Changing a nanobody one residue at a time against a guanylate kinase

The target was guanylate kinase from a Bacillota bacterium: MKRRGFLIVLSGPSSAGKSTLLDMVLKMDAELCYSVSATTRSPRAGEKHGVDYFFHTEEHFMKMAGEGALLEWANYCGNWYGTPRQYVMEAIAEGKTVITDVNIDGARQLRRTLPEGVFVFLMPPSLGELRKRIVARGADSEESMNMRLAAAAEEISAVVDYDYCILNDDLEKAARQLLAIIWAERCRVSRMEFPAVL

The starting binder was a nanobody: DVQLQASGGGSVQAGGSLRLSCVASQNDVKFYIMGWYRQVPGSQRERVALIGRVNANYAGSVEGRFTISRDNAKNSIYLQMNNLKPEDSAVYYCRAYSKKVYWGQGTQVTVSS

Co-folded model of the target and the binder:
């Protein structure tokens, strides 16, 4: 019996805990692969090319996008992000499960280009809790804070377009829920090729 | 020295349609991406739609209502804008990417309620 791979698309506001959740599930499931995103954002301290992101100039990024080297590409807070096509498609062809995080614009594109993907939204416990987390960062101007809140509200409104929603009120529980989704999705009959019997 | 000529703006009532055109002055320059941005006074230019070789990329606010298309032989792009809303009123700018970024002159779109 052969199994086709698929893409797990994780979205949610930046304060929802996506990167910590991803780190946990990648350690807990050896068959789960991460798709490193391309970006035009400058690296932050400690970030490494090919590990955290593939860092590109805007010119190089737009060439990749225009030549079809990205499955999706979207702008978030003034920077471009995209999902490299080749790695994802090769991994899926090998029967692997690939996970990536994208914003709601990128997820919309992936629903068109990879409709077999599994779309998971990570929800903060409440809008009030999200506000507290944004305020607690403490370095932002009132204007920057308002922009982040508006972006988060827009992302949350998109949850109705997703296949699953995970409430991140407890990180370990959220990781178990995400793994449960992944394991169940691997069991879909539509992803299996059954060999002819004798 | 590549010039982008944008046209097709105008006034329309809400629910109406307009079609914008943008033609590059030289057809031997290969653009990776061409598209449209728009600007309301006092705001930054925002992406409306971009198109590469195979994929169109739309802002969420226009998806389903606007369609971008490209004619590579003429080095031109078009934006079909349907079901226009007052919030679509802006100056629309054509943009093209190669080794450099090129901007066209704006064309005004005004949608009255």
């Amino acid at each position: 019996m052969k199994r086709r791979g698929f893409l797990i698309v994780l979205s949610g506001p930046s304060s929802a805990g996506k990167s910590t959740l991803l780190d946990m599930v990648l350690k807990m499931d050896a068959e789960l692969c991460y798709s490193v995103s391309a970006t035009t954002r400058s690296p932050r301290a400690g970030e490494k090319h090919g590990v955290d992101y593939f860092f590109h100039t805007e010119e190089h990024f737009m060439k990749m996008a225009g030549e079809g080297a990205l499955l999706e590409w979207a702008n978030y807070c003034g920077n471009w992000y995209g999902t490299p096509r080749q790695y994802v498609m090769e991994a899926i062809a090998e029967g692997k499960t690939v996970i990536t995080d994208v914003n709601i614009d990128g997820a919309r594109q992936l629903r068109r280009t990879l409709p077999e993907g599994v779309f998971v939204f990570l929800m903060p416990p409440s809008l009030g809790e999200l506000r507290k987390r944004i305020v607690a960062r403490g370095a932002d101007s009132e204007e920057s804070m308002n922009m982040r809140l508006a972006a988060a509200a827009e992302e949350i409104s998109a949850v109705v377009d997703y296949d699953y929603c995970i409430l991140n009120d407890d990180l370990e529980k959220a990781a178990r829920q995400l793994l449960a989704i992944i394991w169940a999705e691997r069991c879909r009959v539509s992803r299996m090729e059954f060999p002819a019997v004798l | 020295d590549v010039q982008l000529q944008a046209s097709g703006g105008g006034s329309v009532q809400a629910g109406g349609s307009l079609r914008l055109s943008c033609v590059a002055s030289q057809n031997d320059v290969k653009f990776y991406i061409m598209g449209w941005y728009r600007q309301v006074p006092g705001s930054q230019r925002e992406r409306v739609a971009l198109i590469g070789r195979v994929n169109a990329n739309y802002a969420g606010s226009v998806e389903g209502r606007f369609t971008i298309s490209r004619d590579n032989a003429k080095n031109s792009i078009y934006l079909q804008m349907n079901n226009l809303k007052p919030e679509d009123s802006a100056v629309y700018y054509c943009r093209a990417y190669s080794k450099k970024v090129y901007w066209g002159q704006g064309t005004q779109v005004t949608v009255s309620s």

Residues are numbered sequentially along each chain, not by an antibody scheme. All structures and binding outcomes described here were computed, and none was measured.

The site combined a target helix bearing M62, A65 and G66, a loop at G68, and strands displaying W73 and W80. The binder's CDR1 lay against the helix, its CDR2 spanned the loop and tryptophans, and its framework residues R47 and E63 formed salt bridges nearby. Each round made one change to the template, meaning the best design so far.

Round 1 changed L to I at position 50, in CDR2, where leucine rested on the target's W73 and W80. Predicted binding was sharply reduced, and the model could not place the binder reliably. Isoleucine is just as large but branches at the beta carbon, next to the backbone, so shape was probably the problem.

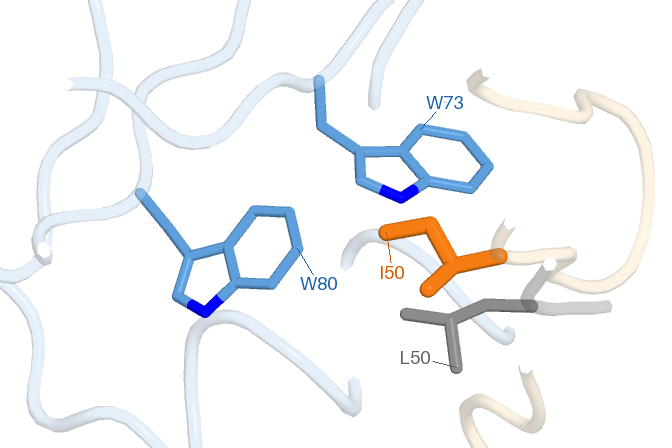
L to I at position 50 beside target W73 and W80, with the old side chain gray, the new one orange and target residues blue. These views use one predicted model apiece and draw its polar contacts as dashes; the discussion ignores those that don't recur across predictions.

Round 2 changed N to D at position 57, in CDR2. The asparagine lay against target W73 and hydrogen-bonded to its backbone. The predicted effect was strongly negative, with no dependable binding arrangement. Aspartate lacks the amide's hydrogen-bond donor and brings a charge, both plausibly costly beside an aromatic ring.

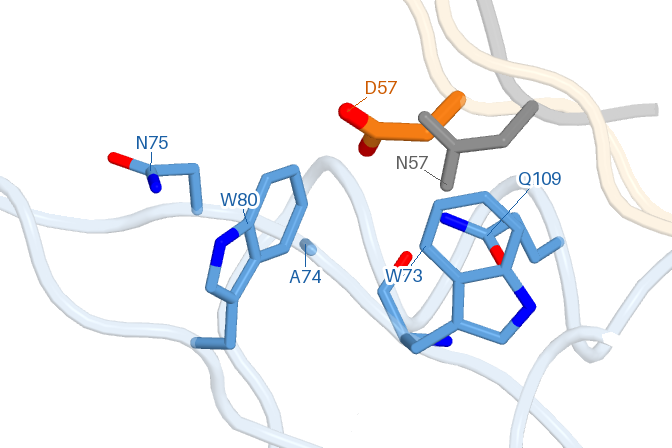
N to D at position 57, near target W73, N75 and W80.

Round 3 changed I to L at position 33, in CDR1, where isoleucine touched target M62, A65, G66 and W73. The variant was predicted to bind more tightly and became the template. Leucine kept all those contacts except A65. Elsewhere, binder Y32 reached target G66 and binder N55 gained hydrogen bonds to target W73 and the L71 backbone, while binder Y97 left target M62. Moving the branch point outward may have let the neighboring residues settle better.

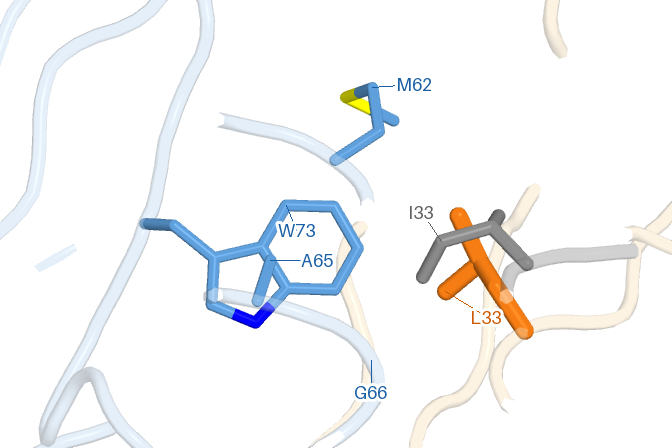
I to L at position 33, with target M62, A65, G66 and W73.

Round 4 changed V to L at position 54, a CDR2 residue touching only target G68. Predicted binding was improved, and this change joined L33 in the template. Leucine reached target L71 and T113 as well as G68, and binder N55 added a hydrogen bond to the target's L70 backbone. The larger hydrophobic side chain probably covered this patch more fully.

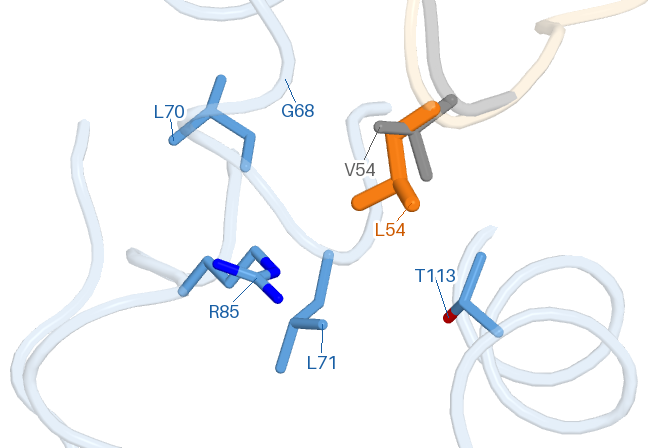
V to L at position 54, near target G68, L71 and T113.

Round 5 changed A to Y at position 56, in CDR2, where alanine only grazed target Q109. The change was predicted to be damaging and was dropped. Tyrosine lay against target R112 and made a backbone hydrogen bond with it, but binder L54 lost target L71. The new contacts may have come at the expense of the loop's fit.

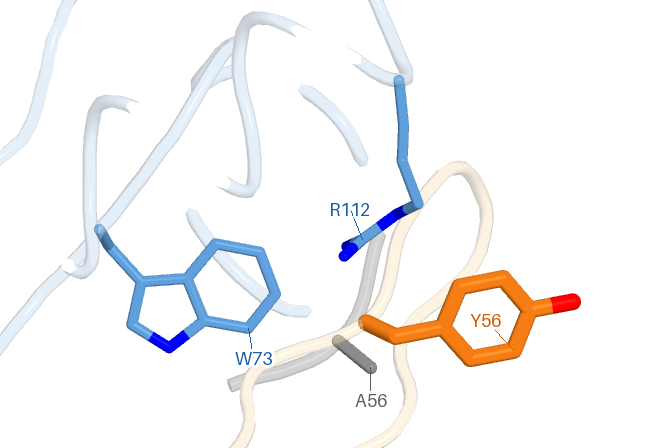
A to Y at position 56, with target W73 and R112.

Round 6 changed S to A at position 98, a CDR3 residue with no consistent target contact. Predicted binding was essentially unchanged, and the template kept serine. Alanine also stayed clear of the target, which likely explains why the hydroxyl mattered so little.

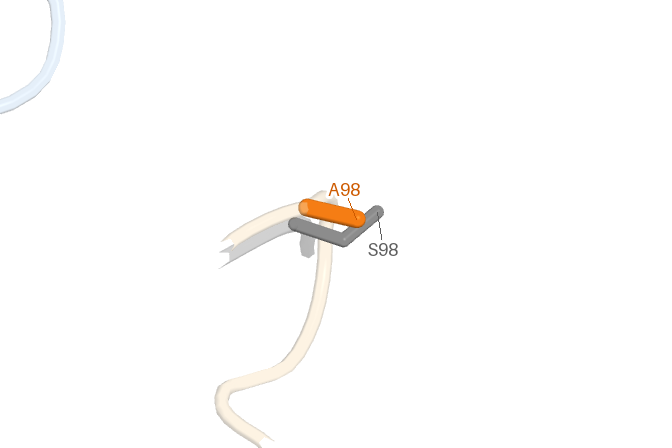
S to A at position 98, with no target residue near enough to draw.

Round 7 changed L to I at position 54, where leucine touched target G68, L71 and T113. The change was predicted to be tolerated, with no clear gain, so leucine stayed. Isoleucine touched only G68, as valine had. The L71 and T113 contacts therefore cannot fully explain leucine's advantage over valine, and hydrophobic bulk may matter more than exact shape here.

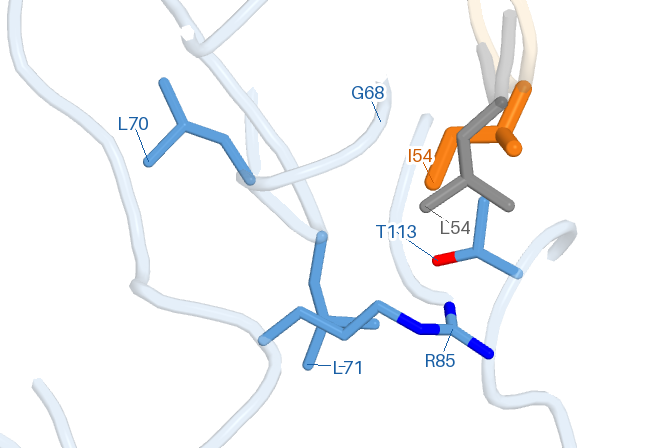
L to I at position 54, near target G68, L71 and T113.

Round 8 changed L to Y at position 33, where leucine sat against target M62, G66 and W73. By the model, the variant was far less likely to bind, and no convincing complex emerged. A space that accepted leucine and isoleucine was probably too tight for an aromatic ring.

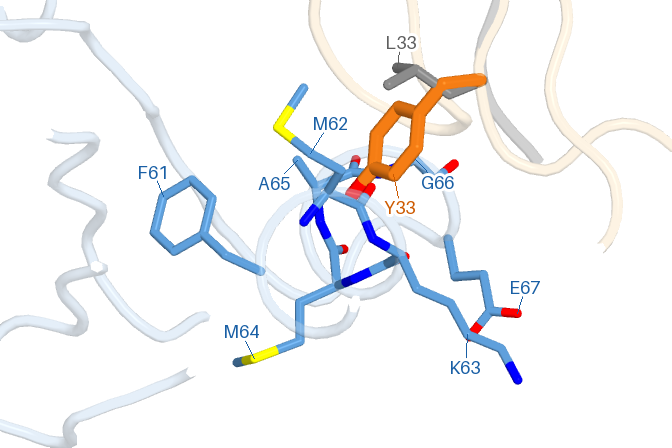
L to Y at position 33, overlaid on the template's pose near target M62, A65 and G66.

Round 9 changed L to E at position 33, again replacing the leucine that touched target M62, G66 and W73. Predicted binding fell steeply, and the binder's placement was uncertain. Glutamate is close to leucine in size, so the likely cost was burying a charge among nonpolar groups.

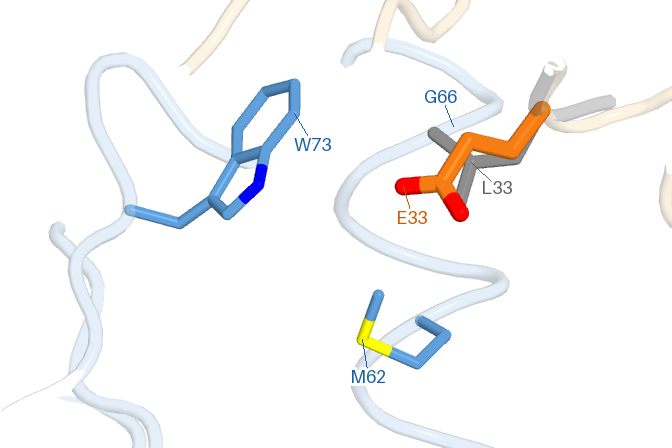
L to E at position 33, overlaid on the template's pose with target M62, G66 and W73.

Round 10 changed N to Q at position 55, in CDR2. The asparagine hydrogen-bonded to the backbone of target L70 and L71 and touched W73 and T113. The variant was predicted to bind more weakly and was set aside. Glutamine kept the L71 bond and W73 contact and added a hydrogen bond to target R85, but lost L70 and T113. Binder L54 also lost target L71. The extra carbon probably carried the amide past its best position.

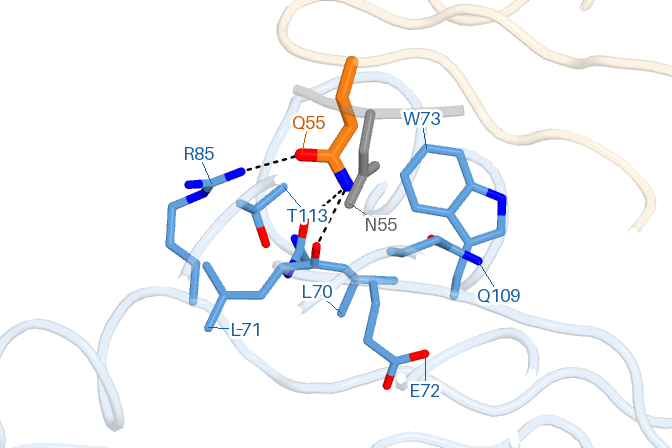
N to Q at position 55, near target L70, L71, W73 and R85.

Round 11 changed G to W at position 52, in CDR2, where glycine lightly brushed target A65, G66 and W73. The change was predicted to be severely damaging, and the model found no credible placement. Glycine's sparse contacts probably did not signal spare room, and its backbone flexibility may also have helped shape the loop.

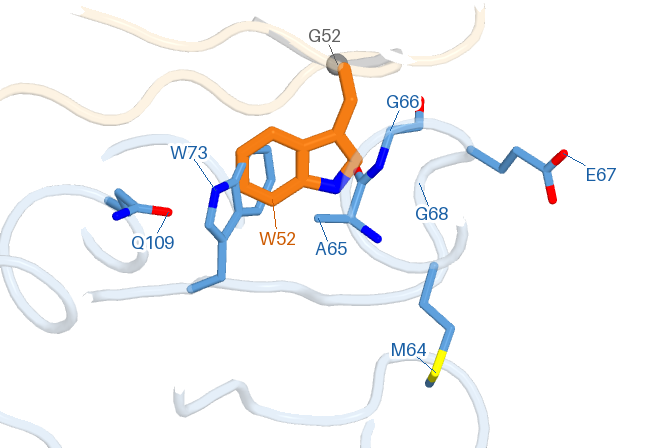
G to W at position 52, overlaid on the template's pose near target A65, G66 and W73.

Round 12 changed N to M at position 55, replacing the amide bonded to the target backbone at L70 and L71. Predicted binding was greatly reduced. Methionine touched target W73, Q109 and T113 but made neither hydrogen bond. Binder Y97 regained target M62, while binder L54 lost target L71. Nonpolar packing apparently could not replace the backbone bonds.

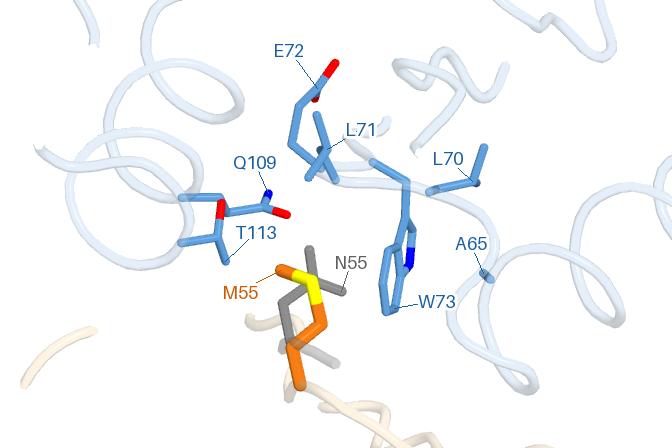
N to M at position 55, near target L70, L71, W73 and T113.

Round 13 changed A to T at position 56, where alanine had only a faint contact with target Q109. The predicted effect was markedly negative. Threonine made no lasting contact, and the binder shifted. Its R47 formed a salt bridge with target D105 but approached the like-charged R108, and its N55 bonded to the target's A65 backbone. Binder Y32, L50 and R53 lost their packing on target G66, W80 and E67, respectively. Threonine fared worse than the larger tyrosine, so its branching may have disturbed the loop.

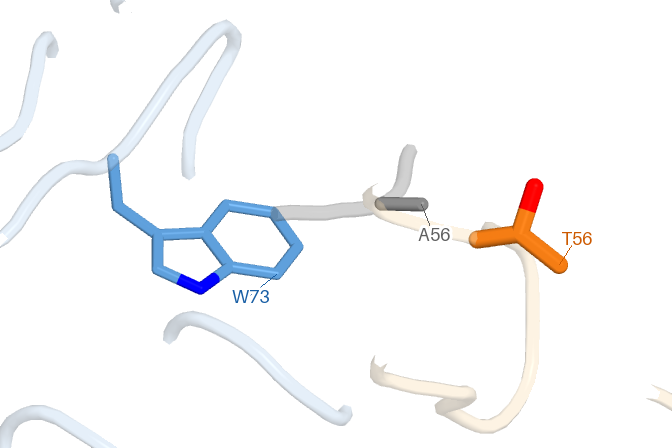
A to T at position 56, with target W73.

Round 14 changed L to V at position 50, where the template's leucine rested on target W80. The variant was predicted to bind far more weakly and had no well-defined position on the target. Valine is shorter and shares isoleucine's beta branch, suggesting that this spot needs leucine's bulk farther from the backbone.

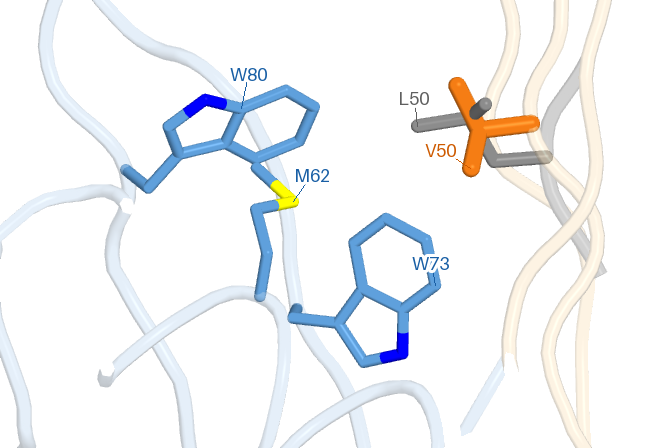
L to V at position 50, with target M62, W73 and W80.

Round 15 changed Y to F at position 32, a CDR1 residue lying along target M62, K63 and G66. By the model, this made the binder much less likely to bind. Phenylalanine only skimmed G66, although binder L33 gained target A65 and binder Y97 gained target E59 and M62. The hydroxyl may help seat the ring, but the contacts do not show how.

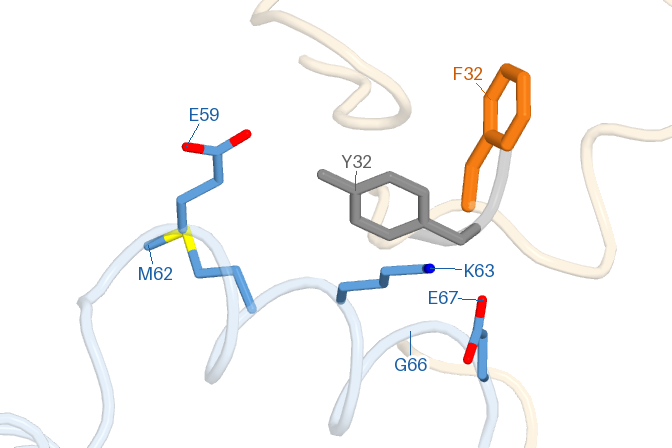
Y to F at position 32, near target M62, K63 and G66.

Round 16 changed N to D at position 55, where asparagine bonded to the target's L70 and L71 backbone and touched W73 and T113. The predicted effect was heavily negative, and no reliable complex was obtained. Aspartate has the same reach but cannot normally donate hydrogen bonds to backbone carbonyls. That fits a need for both the amide, which methionine lacked, and the short length, which glutamine exceeded.

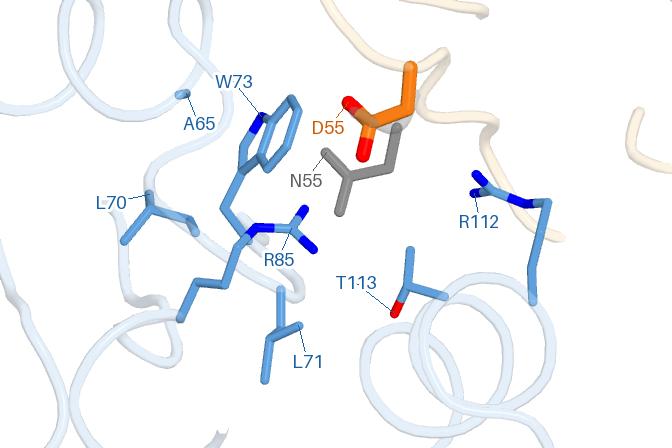
N to D at position 55, near target L70, L71, W73 and T113.

The best design overall was the template from round 4, carrying I to L at position 33 and V to L at position 54: DVQLQASGGGSVQAGGSLRLSCVASQNDVKFYLMGWYRQVPGSQRERVALIGRLNANYAGSVEGRFTISRDNAKNSIYLQMNNLKPEDSAVYYCRAYSKKVYWGQGTQVTVSS

Its predicted binding was much improved over the starting nanobody, although confidence in the modelled interface was only moderate.

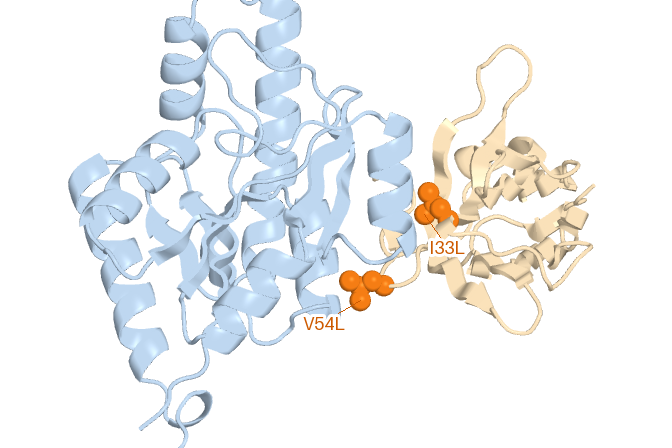
The whole final complex, with the target pale blue, the binder pale orange and the side chains that differ from the start as orange spheres.

Against this target, the predictions favor closely fitted hydrophobic side chains around a few backbone hydrogen bonds. On the binder, they favor tyrosine at 32 along the target helix, leucine at 33 against target M62 and W73, leucine at 50 on target W80, and leucine or isoleucine at 54 over target G68. Asparagine is preferred at 55 and 57, bonding to the target backbone at L70, L71 and W73. Positions 52 and 56 did best left as glycine and alanine, while 98 accepted serine or alanine. The predictions argue against negative charge at 33, 55 or 57, beta branching at 50 or 56, large rings at 33, 52 or 56, a longer side chain at 55, and removing the hydroxyl at 32.